The starting design was a 68-residue minibinder, modelled against a YchJ-like middle NTF2-like domain-containing protein from Gammaproteobacteria. Every structure and binding outcome here came from computation rather than experiment.

Target: MCFCGNTQTFEQCCKPFITGQTTPINSEQLMRSRFSAYCTQEGQYILDTYASQTRSDHTVEDILVFAKQVSFINLDVIDTDENTEYQYVEFKAYYIEGTQLSALHERSRFIKEGDQWLYLDGELYPTESKKVSRNDPCPCLSGKKFKKCHG

Starting binder: QGRKMTREEVKRKLEEYVEEALEQGEEEVTFQDMAEIVAENPGFEMPLYRYFRELFEERRRRRRRRRQ

This is the structural model for those sequences.
Amino acid sequence: MCFCGNTQTFEQCCKPFITGQTTPINSEQLMRSRFSAYCTQEGQYILDTYASQTRSDHTVEDILVFAKQVSFINLDVIDTDENTEYQYVEFKAYYIEGTQLSALHERSRFIKEGDQWLYLDGELYPTESKKVSRNDPCPCLSGKKFKKCHG
Amino acid sequence: QGRKMTREEVKRKLEEYVEEALEQGEEEVTFQDMAEIVAENPGFEMPLYRYFRELFEERRRRRRRRRQ
């Protein structure tokens, strides 16, 4: 199972995009590969997949600080819109920060530059967070207790 | 809907939040806090996350020195 929630393995699903063996053919594949890159701390891939107009706002160093403090554990793709000049993906990315389980709920906009789909910007929606107890099952659904997994 | 904020406008909102959080005795700031601050302008939460955390810690140390 890939980090992005697809049933294929990471090696078959998102890793070929991250390593540059293949290129995402649409915004959903791009978004899923970026989520997997956060999970695997592939900061350069994340930087390189920002749209050119916003890329200079980021550094690999800042991306890695974020990726080490915020553990993404599950991705739920809610909707896609591929019928416009821009493509959109609405998703919830669940993450753990300290002992809090939260969600990043975003409708992201993607633009194609040459043959590459790239993340441009998006819109955040309100979400709730909750505390995870040490002996609770880990929210990542590994079957481990939180204290032995993401706790 | 609304106008997208500039990077400098986001930084000012983060500074305001940090001062308020410190006044209320908060011990840390989180990515969730940042996401809520920038809700209409996603894309700044990640590039400014390090800035936000470091700003909080720097201002906390300054307040402690002033009180001593």

The binder sat mainly on its second and third helices. On helix 2, Phe31 lay against target Phe66 and Tyr95. On helix 3, Met46 and Tyr49 also met target Phe66, while Arg50 paired with target Glu61 and Asp62. Binder Lys4 and Arg7 formed salt bridges to target Asp121 and Asp57, respectively.

Each design below was made from the best one so far, called the parent.

## Design 1: Phe31→Leu + Ala39→Arg

Besides its aromatic packing, Phe31 made a backbone hydrogen bond to target Glu97. Loop residue Ala39 bonded backbone to backbone with target Leu124. Against the parent, the pair was computed to be negative for binding and was dropped. No reliable pose emerged to show why.

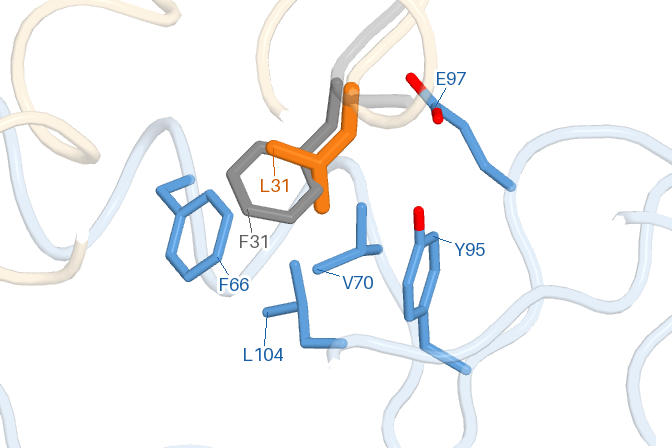
Phe31→Leu, with the old side chain gray, the new one orange, and target residues including Phe66 and Tyr95 blue. Throughout, dashed lines are the polar contacts of just the one model drawn; the text follows the consensus of the predictions, so the two can differ.

## Design 2: Val38→Ser + Glu45→Arg

Loop residue Val38 grazed target Leu124, and Glu45 on helix 3 sat near the like-charged target Glu106. With both mutations applied, binding was predicted to strengthen greatly, and this became the parent. The pose shifted, Arg45 formed a salt bridge with target Asp57, and Ser38 stayed peripheral. Replacing repulsion with attraction probably suited this acidic surface, though neither mutation was tested alone.

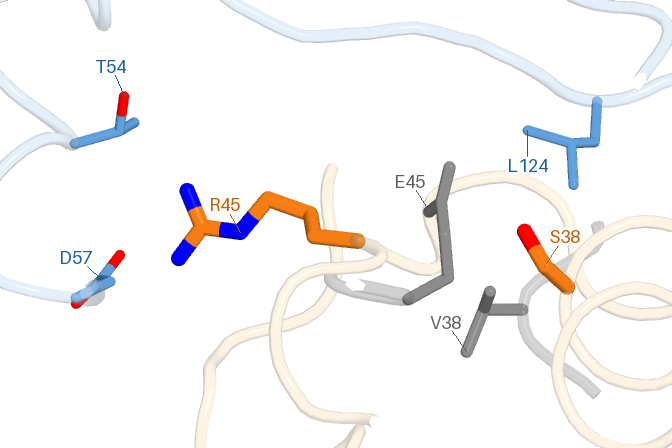
Val38→Ser + Glu45→Arg near target Thr54, Asp57 and Leu124, with the old binder laid onto the new pose.

## Design 3: Ala35→Ile + Met46→Asn + Tyr49→Trp + Arg50→Leu

Ala35 on helix 2 brushed target Leu124, where Met46 now rested. Tyr49 hydrogen-bonded to target Gln69, and Arg50 held its two salt bridges. As a result of these mutations, predicted affinity was lost, and the parent stayed. Ile35 reached target Leu104, but Asn46 found no steady partner, Trp49 lacked the hydrogen bond, and Leu50 could not form salt bridges. These losses probably outweighed the added packing.

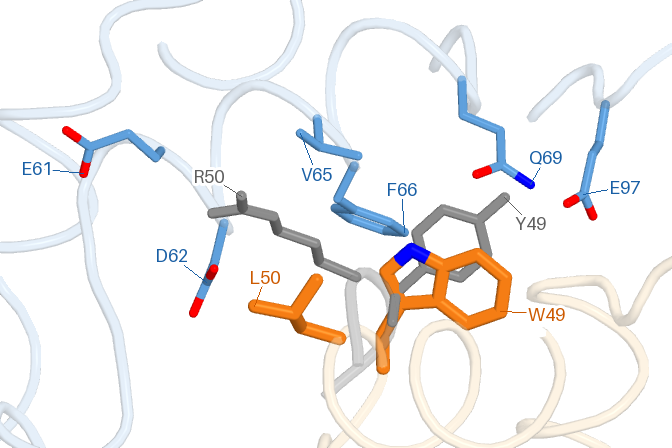
Tyr49→Trp + Arg50→Leu beside target Glu61, Asp62, Phe66 and Gln69.

## Design 4: Phe31→Leu + Pro47→Ala

Phe31 nestled among target Phe66, Val70, Tyr95 and Leu104, while Pro47 on helix 3 touched target His58. The mutant showed greatly diminished binding in the model and was discarded. Its placement was too uncertain to reveal a cause.

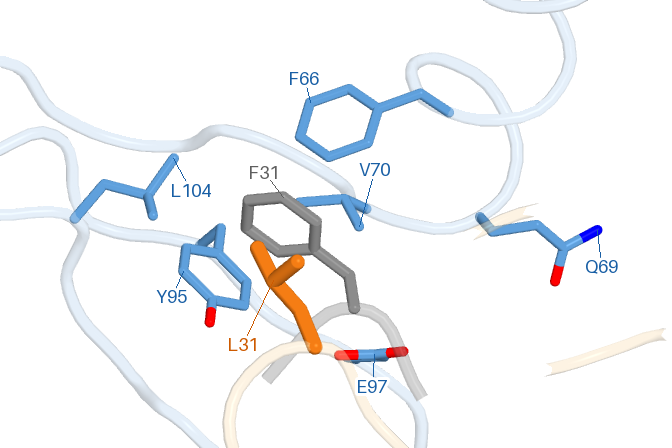
Phe31→Leu among target Phe66, Val70, Tyr95 and Leu104.

## Design 5: Phe31→Arg + Ser38→Lys

Phe31 occupied that same hydrophobic patch, and Ser38 scarcely reached target Leu124. Relative to the parent, which was retained, these mutations made a far poorer predicted binder. There was no dependable pose, but burying a charge among nonpolar side chains would plausibly be costly.

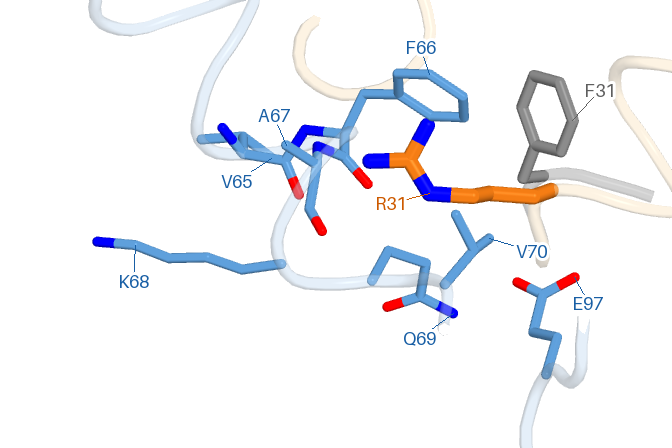
Phe31→Arg laid onto the parent's pose, near target Phe66, Val70 and Glu97.

## Design 6: Gly2→Pro + Gln32→His

Loop residue Gly2 had no lasting target contact, while Gln32 on helix 2 hydrogen-bonded to target Tyr95, Glu97, Ser102 and Ser129. The computed effect was positive for binding, and both mutations were carried forward. His32 made a backbone hydrogen bond with target Tyr95 and lay against target Ser102, Glu128 and Ser129. Its ring may have fitted this polar edge better, although Pro2, still without a steady contact, could have helped indirectly.

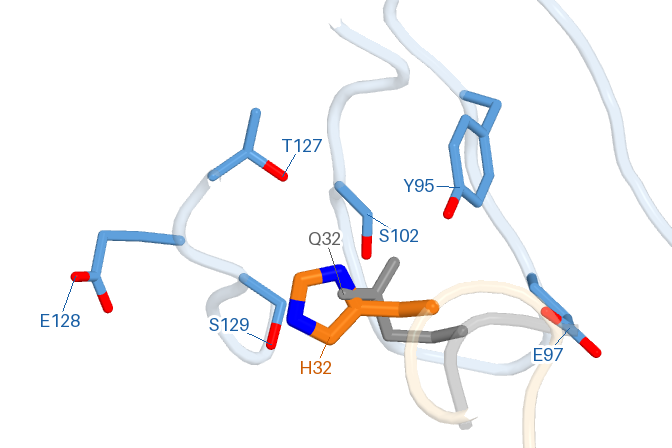
Gln32→His beside target Tyr95, Ser102, Glu128 and Ser129.

## Design 7: Thr30→Val + Arg45→Gln + Arg50→Lys + Arg53→Lys

Loop residue Thr30 touched target Glu97. On helix 3, Arg45 met target Leu124, Arg50 paired with target Asp62, and Arg53 leaned on target Gln69. With these mutations, binding was expected to weaken, so none was kept. Val30 preserved its contact, and Lys50 and Lys53 paired with target Glu61 and Glu97, respectively, but Gln45 hardly engaged. Lost packing and charge at that position may have contributed.

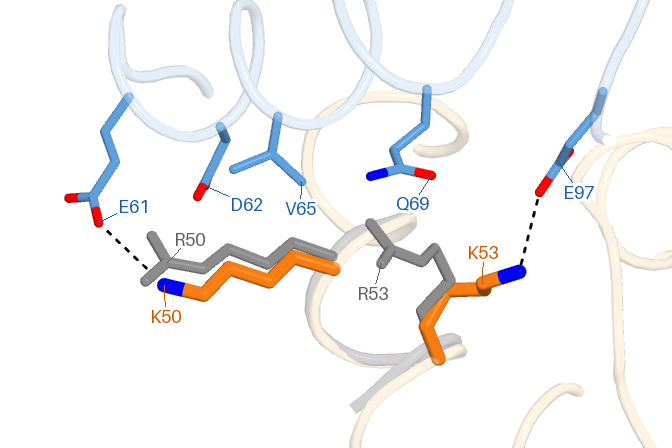
Arg50→Lys + Arg53→Lys near target Glu61, Asp62, Gln69 and Glu97.

## Design 8: Lys4→Asn + His32→Val

Loop residue Lys4 paired with target Asp121, close to target Arg109, and His32 lined the polar edge. Much predicted affinity was lost as a result of the pair, and the parent stood. No trustworthy pose was found, though removing both a salt bridge and a polar ring offered a possible explanation.

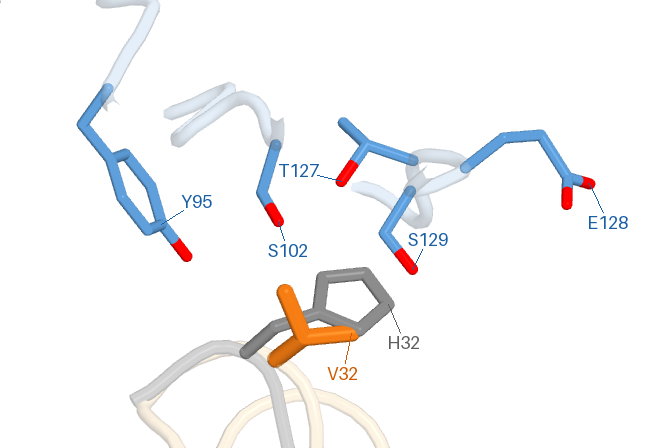
His32→Val laid onto the parent's pose, near target Tyr95, Ser102 and Ser129.

## Design 9: Glu28→Pro + Thr30→Ser + Pro42→Asp + Phe44→Leu

Loop residues Glu28 and Thr30 skimmed target Gln100 and rested on target Glu97, respectively. On helix 3, Pro42 met target Leu124 and Phe44 met target Asp57. The mutant's modelled binding was sharply diminished, and it was set aside. Without a settled pose, the cause remained unclear.

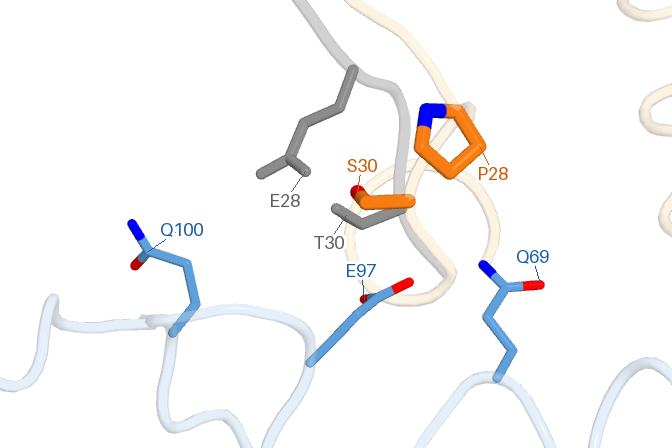
Glu28→Pro + Thr30→Ser near target Gln69, Glu97 and Gln100.

## Design 10: Phe44→Tyr + Arg53→Tyr

Phe44 lay against target Asp57, and Arg53 against target Gln69. Compared with the parent, this was predicted to be a much poorer binder and was dropped. Neither tyrosine held a steady contact, suggesting that two supports had been removed with nothing in return.

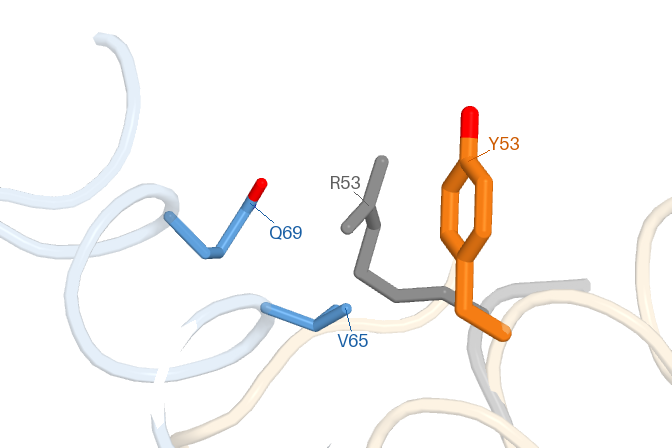
Arg53→Tyr near target Val65 and Gln69.

## Design 11: Phe31→His + Arg45→Ile

Phe31 contacted target Phe66 and Tyr95, and Arg45 touched target Leu124. The computed effect was strongly negative for binding, leaving the parent in place. The binder could not be placed reliably. A more polar ring in the hydrophobic patch and the loss of a positive charge were both plausible causes.

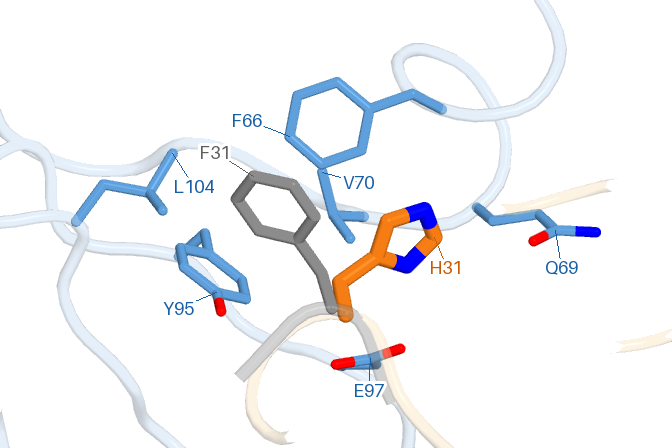
Phe31→His among target Phe66, Val70, Tyr95 and Leu104.

## Design 12: Met46→Ala + Arg53→Lys

Met46 reached target Tyr38 and Phe66, while Arg53 rested on target Gln69. With both mutations, binding was predicted to strengthen, giving a new parent. Ala46 tucked against target Asp62, Ile63 and Phe66, and Lys53 formed a salt bridge with target Glu97. Binder Arg7 and Ala39 regained their starting bonds. The smaller side chain may have let helix 3 seat better, but its share could not be separated from that of Lys53, which had also appeared in the weaker Design 7.

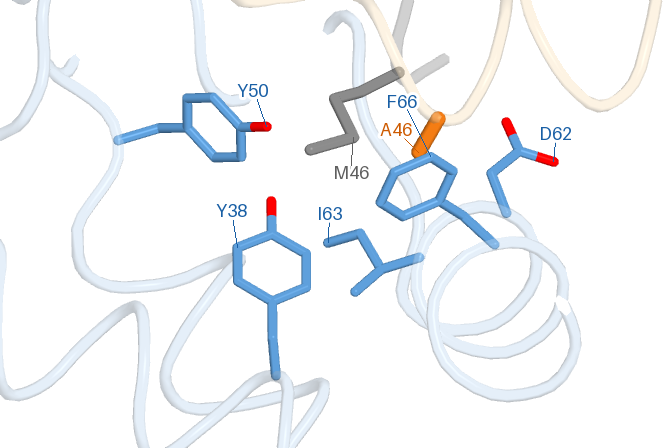
Met46→Ala near target Tyr38, Asp62, Ile63 and Phe66.

## Design 13: Phe31→Leu + Ala39→Arg + Gly43→His + Pro47→Ala

Phe31 filled the hydrophobic patch, Ala39 bonded to target Leu124, and Pro47 touched target His58. Gly43 on helix 3 made backbone hydrogen bonds to target Tyr50 and Tyr119. Predicted affinity was gained, and all four mutations were carried forward.

Leu31 and Ala47 preserved the earlier contacts. Arg39 kept the backbone bond, added another hydrogen bond to target Leu124, and lay against it and target Pro126. His43 spread across target Thr54, Tyr119, Leu120 and Asp121, with a backbone hydrogen bond to target His58. The other three mutations had fared poorly in Designs 1 and 4, making His43 a tempting explanation. However, the parent had also changed since then.

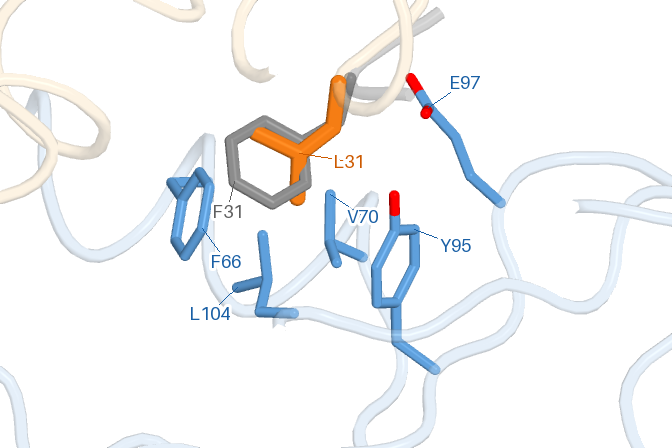
Phe31→Leu beside target Phe66, Val70, Tyr95, Glu97 and Leu104.

## Design 14: Leu31→Met + His32→Asp + Phe44→Met + Ala47→Gln

Leu31 sat in the hydrophobic patch, with His32 against target Glu128 and Ser129. Phe44 covered target Thr54 and Asp57, and Ala47 met target His58. The mutant's predicted binding was greatly diminished, and it was discarded. No clear pose resulted, though repulsion between binder Asp32 and target Glu128 was one possibility.

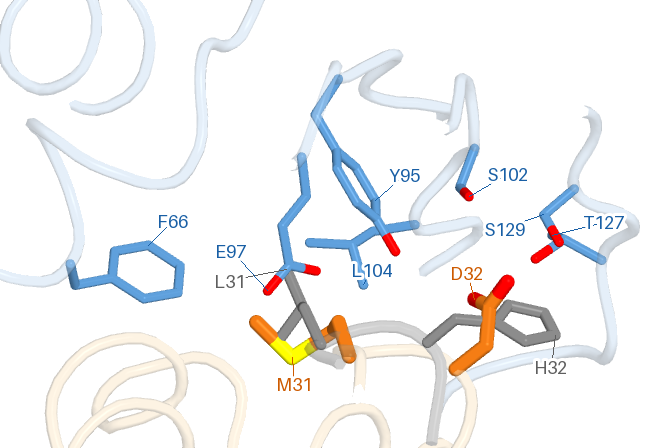
Leu31→Met + His32→Asp laid onto the parent's pose, near target Phe66, Tyr95, Glu97 and Ser129.

## Design 15: Arg7→Asn + His43→Phe

Arg7 on helix 1 hydrogen-bonded to the backbone of target Asp57, and His43 lay along target Tyr119 to Asp121. Relative to the parent, the pair made a far poorer binder in the model and was not kept. The pose was uncertain, but asparagine may have lacked the reach, and phenylalanine the polarity, that these sites favored.

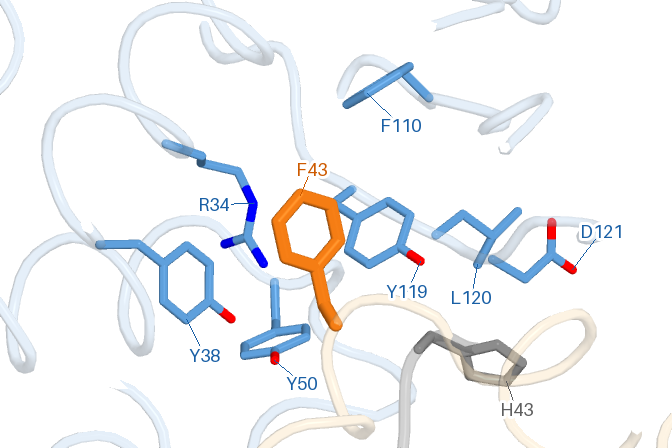
His43→Phe laid onto the parent's pose, near target Tyr50, Tyr119, Leu120 and Asp121.

## Design 16: Glu40→Val + Pro42→Lys

Loop residue Glu40 lightly touched target Gly122 and Glu123, while Pro42 pressed against both, plus target Glu106 and Leu124. The pair was computed to be strongly negative for binding, and the parent remained. Val40 stayed peripheral, yet Lys42 gained a salt bridge to target Glu106 and a hydrogen bond to target Tyr119, so the local contacts did not explain the result. Losing proline may have disturbed helix 3, and binder Lys4, Arg7 and His43 each lost a contact.

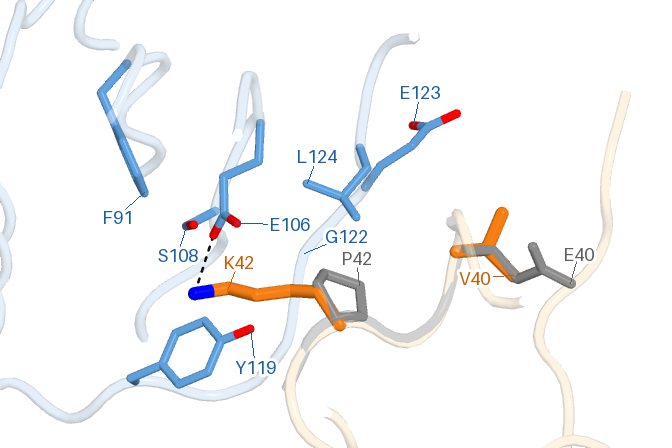
Glu40→Val + Pro42→Lys near target Glu106, Tyr119, Gly122 and Glu123.

## What this target wanted

Design 13 was the best overall, with far better predicted binding than the start.

Final binder: QPRKMTREEVKRKLEEYVEEALEQGEEEVTLHDMAEISRENPHFRAALYRYFKELFEERRRRRRRRRQ

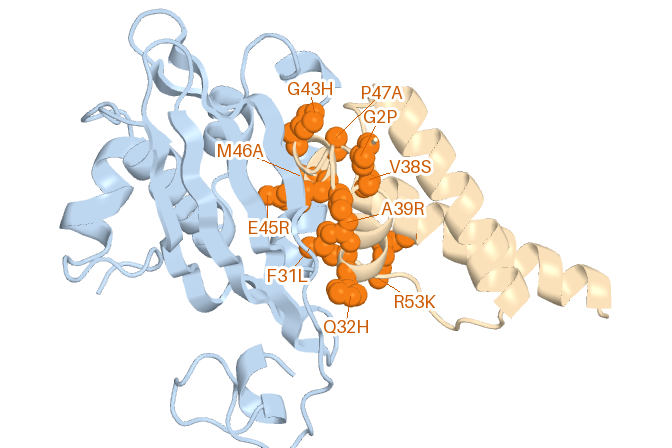
The final complex, with the target pale blue, the binder pale orange, and side chains that differ from the start as orange spheres.

The predictions favored a hydrophobic side chain at binder position 31, against target Phe66, Val70, Tyr95 and Leu104. Phenylalanine served, as did leucine in the final combination. Nearby, they favored a small residue at binder position 46 and Tyr49, which both packed and hydrogen-bonded. Binder histidines at 32 and 43 suited partly polar surfaces, Arg39 and Pro42 held the strand around target Leu124, and binder Phe44 covered target Thr54 and Asp57.

Around this core, the models favored positive charge facing the target's acids: binder Arg45 with target Glu106, Arg50 with target Glu61 and Asp62, Lys53 with target Glu97, and Lys4 and Arg7 near target Asp121 and Asp57.

They disfavored combinations that made binder position 31 polar, neutralized those basic residues, or replaced His32, Pro42, His43 or Phe44. Because every design carried several mutations, these preferences were inferences that depended on the surrounding sequence.